# A minibinder at the strand edge of single-stranded DNA-binding protein

The starting design is a 70-residue minibinder that lies along a strand of single-stranded DNA-binding protein from Pseudomonadota.

Target sequence: MSSINRVELLGHTGADPEIRYTPDGTPVATLSIATDRYWKDKKTGEQHEDVEWTRVVLWGRLAEVAEKYLRKGSRCHIDGRLRTRKWQDKQTGQDRYATEVVGLSLILLDRRDAASEQPASASAVPPETGPDPDDDIPL

Starting design: GYWYAFVFMDEEDDSYLTIAIYADDYEEAARRALEIAEDLGFDYYLLDAYRVEYEYNPFLFAYRLRRRRR

Predicted starting complex, target first:
């Protein structure tokens, strides 16, 4: 039987895309996408915000598009799939894991006068990217 | 104005790029979308083009840019 592994993200980039190339010359772009969730505290009425940061990897043509058209703060839509990679921390020897989205579809927005498109806040700082990633390109 | 979506496909990657344009009419939106695709080197297939007609949502992405079934 088939399975389903799909992720849909609509949010804002936290930094300019990072671009790398595979040995055979295929471009690979890495994005960090912020998605927001809002709720109210039932007791106080205070509004709260939760921001989830998702690492997205684009390959080939989509990586080229990201390099050319996405910047810190860009609004974008991604369809993709989850992939988890594993490596060992050079300093501690501990296993480290990163779950990322491999992007399969990208939507660009032409932002002529779309100010209402970005409500209260994409100004959140991206989390520190922590670990030493492997030099290997994700599969 | 309206949002218009232009869906392009890269045959080699099985990947999709949608260029969404906010414009007063389809012809303006199409011209701008094709200019962006040309600048990106997208001279392959325009598979679909449509106006976004979802329920009043001015954030066209709250319910996605979905291709209308025709």
């Amino acid at each position: 039987m088939s399975s389903i592994n799909r992720v849909e993200l609509l949010g804002h980039t936290g930094a300019d895309p990072e671009i790398r190339y595979t040995p055979d010359g295929t471009p690979v772009a890495t994005l960090s996408i912020a998605t927001d969730r809002y709720w109210k505290d039932k007791k106080t009425g205070e509004q709260h915000e939760d921001v989830e940061w998702t690492r997205v990897v684009l390959w080939g043509r989509l990586a080229e598009v990201a390099e050319k058209y996405l910047r810190k703060g860009s609004r974008c839509h991604i369809d993709g799939r989850l992939r988890t990679r594993k490596w060992q921390d050079k300093q501690t020897g501990q296993d480290r894991y990163a779950t990322e989205v491999v992007g399969l579809s990208l939507i660009l927005l032409d932002r002529r006068d779309a100010a209402s498109e970005q409500p209260a806040s994409a100004s959140a700082v991206p989390p520190e990217t922590g670990p030493d990633p492997d030099d290997d390109i994700p599969l | 104005g309206y949002w218009y979506a232009f869906v392009f496909m890269d045959e080699e990657d099985d990947s999709y790029l949608t260029i969404a344009i906010y414009a007063d009419d389809y012809e303006e939106a199409a011209r701008r979308a094709l200019e962006i695709a040309e600048d990106l080197g997208f001279d392959y297939y325009l598979l679909d083009a449509y106006r976004v007609e979802y329920e009043y949502n001015p954030f066209l992405f709250a319910y996605r840019l979905r291709r209308r079934r025709r």

All structures here are predicted, and every effect on binding is a computed judgment of the interface, not a measurement.

The binder's second strand pairs with the target through backbone hydrogen bonds running from target Leu104 to Asp110. Its first helix rests against a target helix bearing Val65, Lys68 and Tyr69, while its first strand and nearby loops surround target Arg61. Its second helix touches target Ile107.

Each design below is compared with the parent sequence, meaning the best design up to that point.

## Around target Arg61 and out to the second helix

Q: What does F42L do in the loop after the binder's first helix?

A: The modelled interface is essentially unchanged, and the replacement is set aside. Phe42 rests against target Arg61, and leucine keeps that contact while also reaching target Val65. An aromatic ring seems unnecessary here.

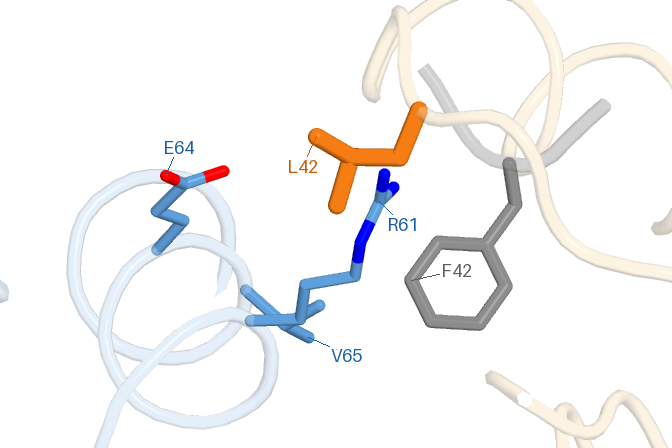
F42L beside target Arg61, Glu64 and Val65, with the old side chain in gray, the new one in orange and target residues in blue. Each close-up shows one of several predicted models, with close polar atoms joined by dashes; the text follows the consensus of the predictions, so the two can differ.

Q: What about D10I/Y44H, in the binder's first strand and a loop?

A: The modelled interface improves, making this the parent sequence. Binder Asp10 forms a salt bridge with target Arg61, whereas Ile10 lies against both Arg61 and Leu62, and binder Glu12 takes over the bridge. Arginine has a hydrocarbon stem and a charged tip, so this arrangement may satisfy both parts. Neither tyrosine nor histidine at binder position 44 holds a lasting contact, but the two replacements cannot be credited separately.

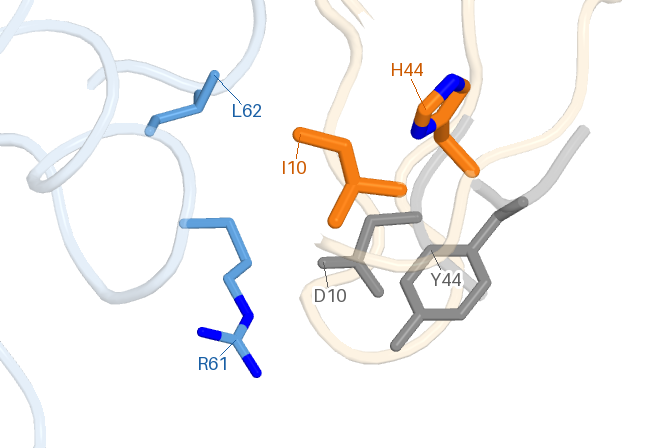
D10I/Y44H with target Arg61 and Leu62.

Q: How does L60Q fare in the binder's second helix?

A: The modelled interface holds level, so the parent sequence stays. The binder shifts on the target, but neither leucine nor glutamine here touches it consistently.

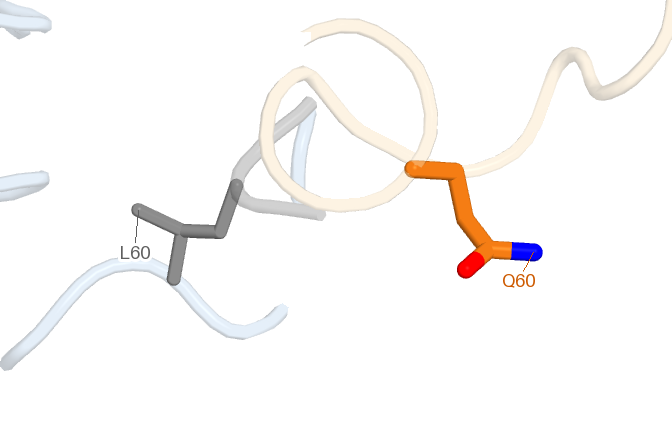
L60Q, with the old binder laid onto the new pose and no target residue near enough to draw.

Q: What happens with the two loop replacements D13S/F42L?

A: They make little difference to the modelled interface and are not kept. Binder Asp13 touches target Arg61 and hydrogen-bonds to its backbone, while serine does neither. Binder Leu42 retains Arg61 but loses target Val65, which Phe42 reaches in this parent sequence. These contacts may be dispensable, unless the replacements offset each other.

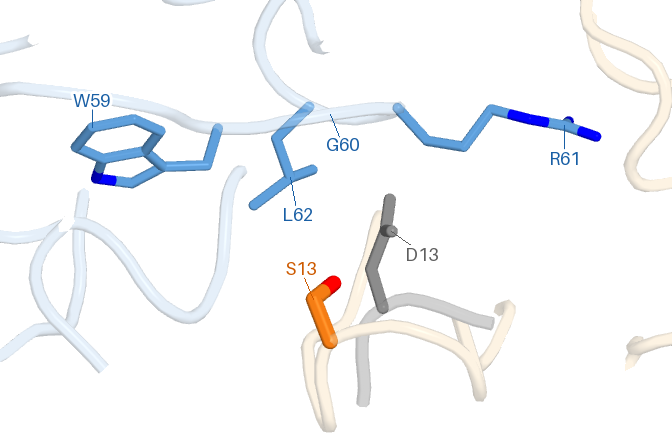
D13S near target Trp59, Gly60, Arg61 and Leu62.

## The paired strands and their flanking helices

Q: What comes of Y22R, at the end of the binder's second strand?

A: The modelled interface is about as good as before, and tyrosine stays. Tyr22 makes a backbone hydrogen bond with target Asp110 and leans on Arg111. Arginine instead touches and hydrogen-bonds to target Asp113, apparently an even exchange.

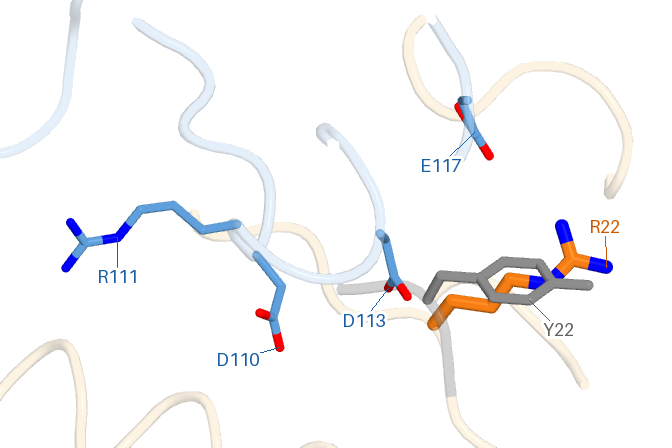
Y22R with target Asp110, Arg111, Asp113 and Glu117.

Q: What is the effect of Y16F/Y63M, in the binder's second strand and second helix?

A: There is no clear change in the modelled interface, so neither is adopted. Binder Phe16 preserves the backbone bonds to target Leu104 and Leu106 but loses tyrosine's contact with Ser105. Binder position 63 has no steady partner before or after. The pose moves, bringing binder Phe61 against target Ile107.

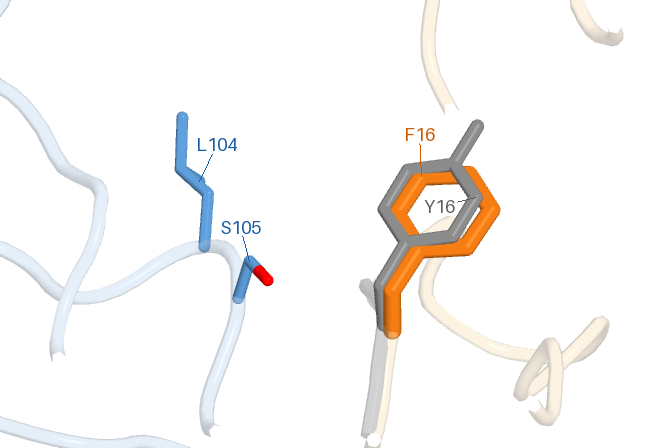
Y16F beside target Leu104 and Ser105.

Q: And L60F, which puts a ring in the binder's second helix?

A: Again the modelled interface holds steady, and the parent sequence stands. Like leucine and glutamine, phenylalanine finds no lasting target contact, which probably explains this position's tolerance.

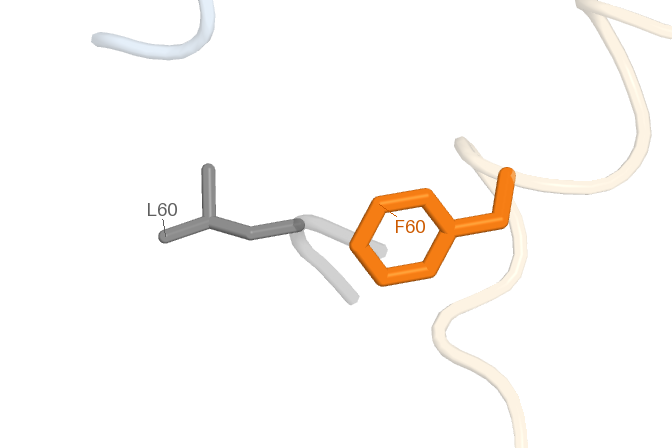
L60F, with the old binder overlaid on the new pose and no target residue within drawing range.

Q: What does L17K do in the middle of the binder's second strand?

A: The modelled interface deteriorates sharply, and the design is dropped. Binder Leu17 nestles among target Val65, Leu106 and Leu108, a hydrophobic patch between helix and strand. With lysine, the binder cannot be placed reliably, so there are no new contacts to read. A likely cause is the cost of burying a charge among nonpolar side chains.

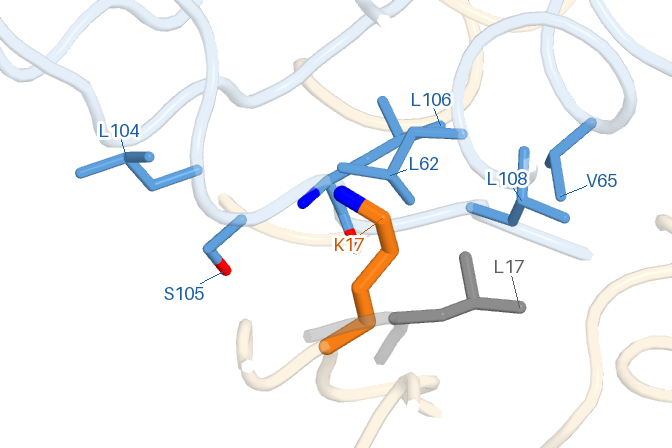
L17K laid onto the earlier design's pose, with target Leu62, Val65, Leu104, Ser105, Leu106 and Leu108.

Q: How does R32K play out in the binder's first helix?

A: It leaves the modelled interface much as it is, and is not carried forward. Arg32 forms a salt bridge with target Asp110. Lysine loses it and sits near the similarly charged target Arg112, while binder Tyr63 picks up target Arg6. The bridge does not appear essential.

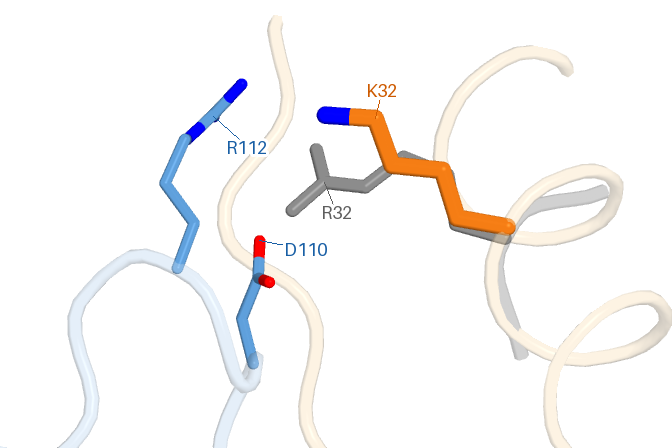
R32K with target Asp110 and Arg112.

Q: What follows from I21L, in the binder's second strand?

A: The modelled interface comes out about even, so isoleucine remains. Both side chains touch target Asp110, but the pose shifts. Binder Trp3 and Phe59 leave target Leu109, while other second-helix residues meet target His77, Ile107 and Leu109, perhaps in compensation.

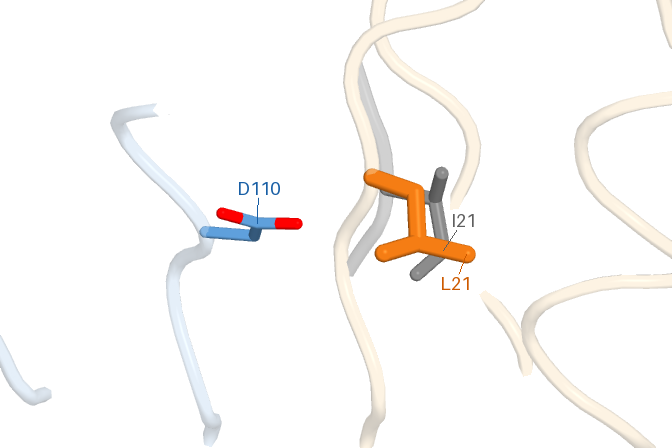
I21L beside target Asp110, with the old binder laid onto the new pose.

Q: What about the neighbouring replacement, A20G?

A: Little changes in the modelled interface, and alanine is retained. Glycine makes the same bonds to target Leu108 and Asp110. These run from backbone to backbone, so they do not directly involve the missing methyl group.

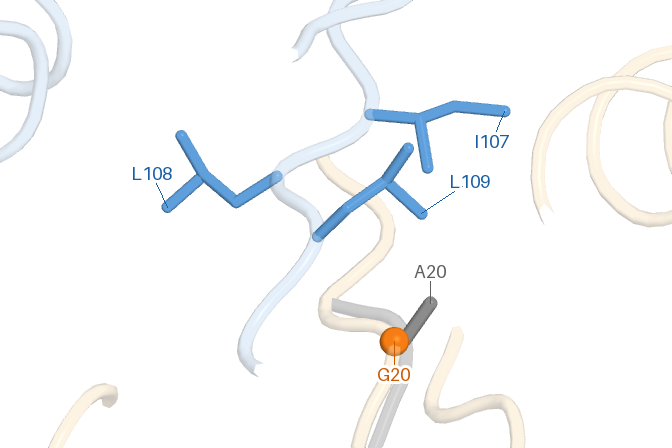
A20G with target Ile107, Leu108 and Leu109.

Q: How does S15T/Y22F, at opposite ends of that binder strand, turn out?

A: This pair improves the modelled interface and joins the parent sequence. Binder Ser15 touches only target Leu62, while threonine, with its extra methyl group, also reaches Leu104. Binder Phe22 keeps tyrosine's backbone bond to target Asp110 and its contact with Arg111. Threonine's added reach and preference for strands offer a plausible explanation, though Y22F may contribute too.

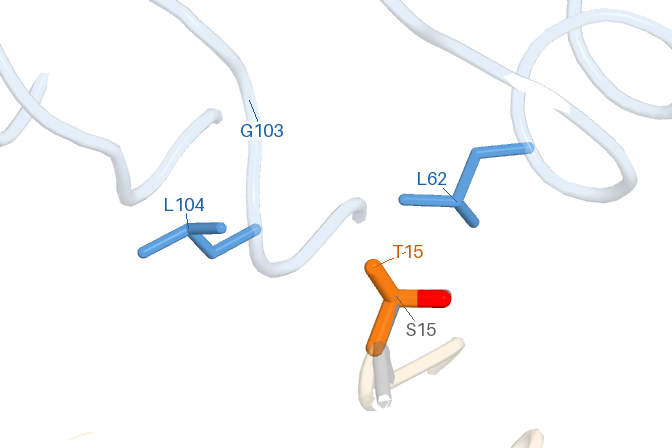
S15T with target Leu62, Gly103 and Leu104.

## Either side of the strand pair

Q: What does F42L do in the current parent sequence?

A: This time the modelled interface improves, and leucine is kept. Binder position 42 goes from touching target Arg61 and Val65 to touching Arg61 alone, and binder Leu40 gains contact with target Lys68. The contacts do not readily explain the gain. Since both earlier designs containing F42L come out level, its value seems to depend on the surrounding sequence.

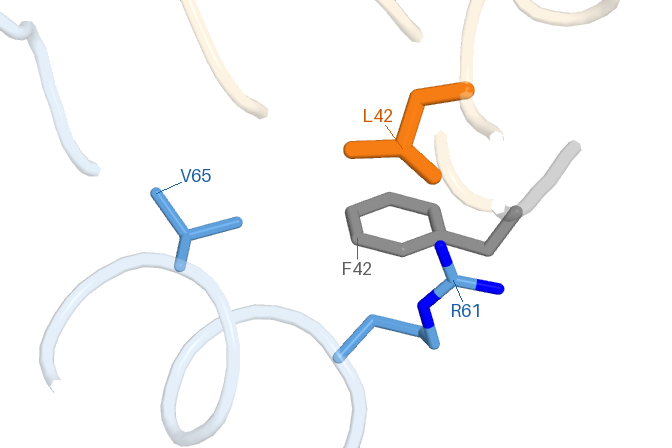
F42L with target Arg61 and Val65, the old binder superimposed on the new pose.

Q: What happens with P58V in the binder's second helix?

A: The modelled interface improves, so Val58 enters the parent sequence. Proline only grazes target Leu10 and Arg75, whereas valine settles against target Ile107. As the pose shifts, binder Glu55 forms a salt bridge with target Arg75 and touches Leu109, and binder Phe59 meets target Leu10. Both the hydrophobic contact and the release of proline's backbone constraint could help seat the helix.

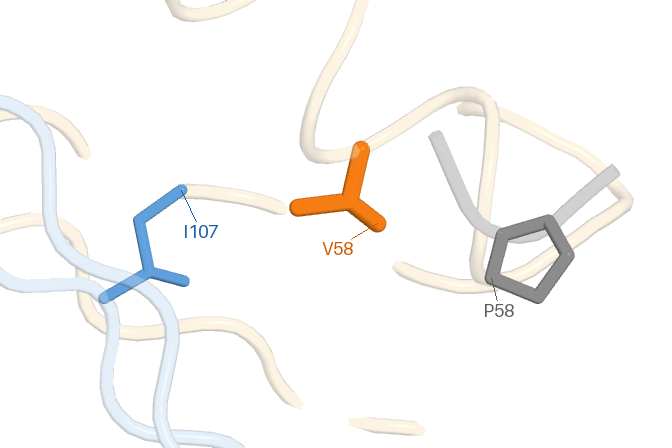
P58V beside target Ile107, with the old binder laid onto the new pose.

Q: What is the result of T18I, a binder replacement that also faces target Ile107?

A: The modelled interface deteriorates severely, and threonine stays. Both residues touch target Ile107 and make backbone bonds to Leu106 and Leu108, so the contacts leave the loss unexplained. Isoleucine may be too bulky, or threonine's hydroxyl may matter.

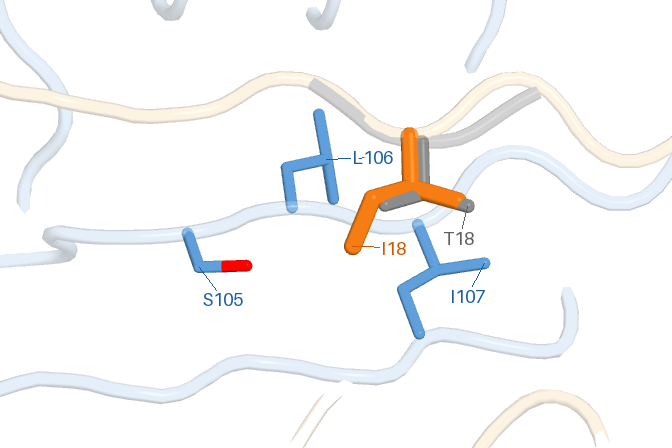
T18I with target Ser105, Leu106 and Ile107.

Q: How does I19H/R66L fare, in the binder's second strand and second helix?

A: With this pair the modelled interface deteriorates, and neither is kept. Binder Ile19 just brushes target Leu108, while histidine hydrogen-bonds to target Asp110. Binder Arg66 lies against target Asp79 and Ser105, forming a salt bridge with the aspartate, but leucine scarcely reaches either. Losing that charge pair is a plausible cause, though the more polar His19 could also be responsible.

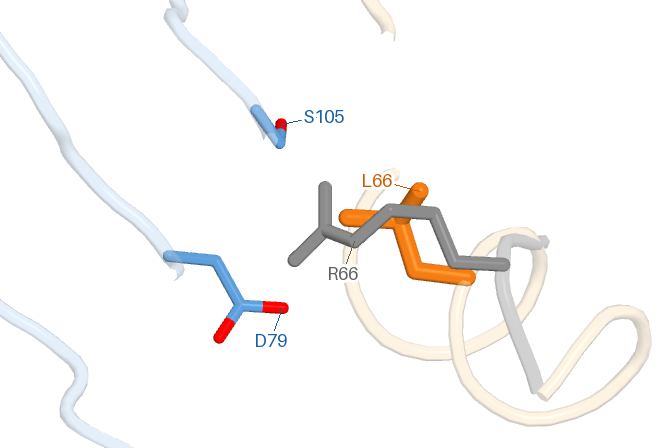
R66L with target Asp79 and Ser105.

Q: What does E12D/T15A do where the binder turns into its second strand?

A: The modelled interface deteriorates, leaving the parent sequence in place. Binder Glu12 forms a salt bridge with target Arg61 that the shorter aspartate does not sustain. Binder Ala15 keeps target Leu62 but loses threonine's contact with Leu104. Either shortening, or both, could account for the result.

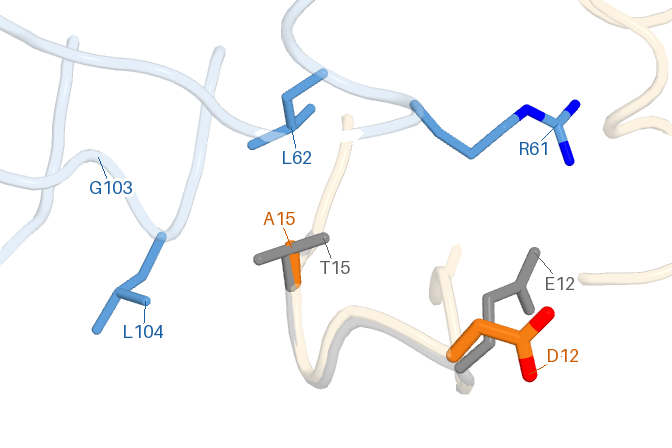
E12D/T15A with target Arg61, Leu62, Gly103 and Leu104.

Q: What comes of F59A in the binder's second helix?

A: The modelled interface improves, and alanine is carried forward. Phe59 touches target Leu10, His77, Ile107 and Leu109, while alanine touches only His77. Elsewhere, binder Trp3 gains target Asp110. The lost contacts do not explain an improvement, but the ring may crowd the space between the helix and the target.

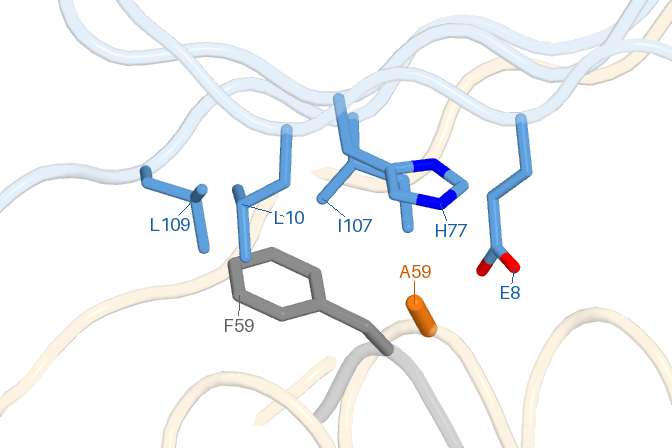
F59A with target Glu8, Leu10, His77, Ile107 and Leu109.

## The whole interface

The best design carries D10I/S15T/Y22F/F42L/Y44H/P58V/F59A. Its modelled interface is far better than the starting one and is predicted with confidence.

Final design: GYWYAFVFMIEEDDTYLTIAIFADDYEEAARRALEIAEDLGLDHYLLDAYRVEYEYNVALFAYRLRRRRR

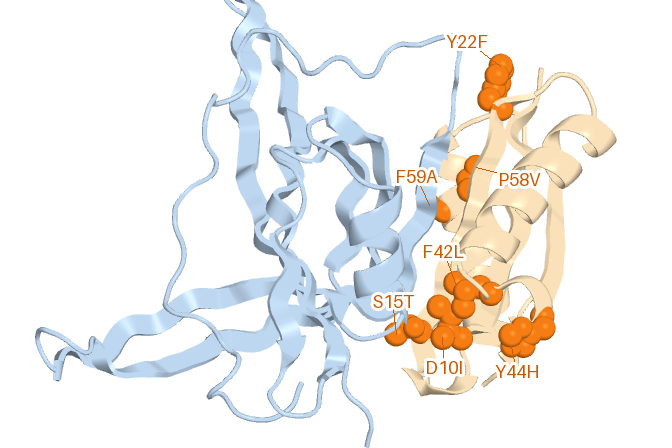
The final complex, with the target in pale blue, the binder in pale orange and side chains that differ from the start as orange spheres.

## What this target wants from a binder

The predictions favor a strand whose positions 16, 18, 20 and 22 pair with the target backbone from Leu104 to Asp110. Along it, they favor hydrophobic Leu17 against target Val65, Leu106 and Leu108, and compact Thr18 beside target Ile107. Lysine at binder position 17 and isoleucine at 18 are the clearest things to avoid.

Around target Arg61 and Leu62, the favored designs combine the binder's nonpolar Ile10 and Leu42 with Glu12, an acid long enough to reach the arginine, and Thr15, which spans target Leu62 and Leu104. The evidence for binder positions 10, 12 and 15 comes from paired replacements, and the benefit of Leu42 appears to depend on context.

On the binder's second helix, the predictions favor valine over proline at 58 and a small alanine over phenylalanine at 59, with Glu55 and Arg66 meeting the opposite charges of target Arg75 and Asp79. They argue against I19H/R66L and E12D/T15A, each of which gives up a salt bridge along with nearby packing.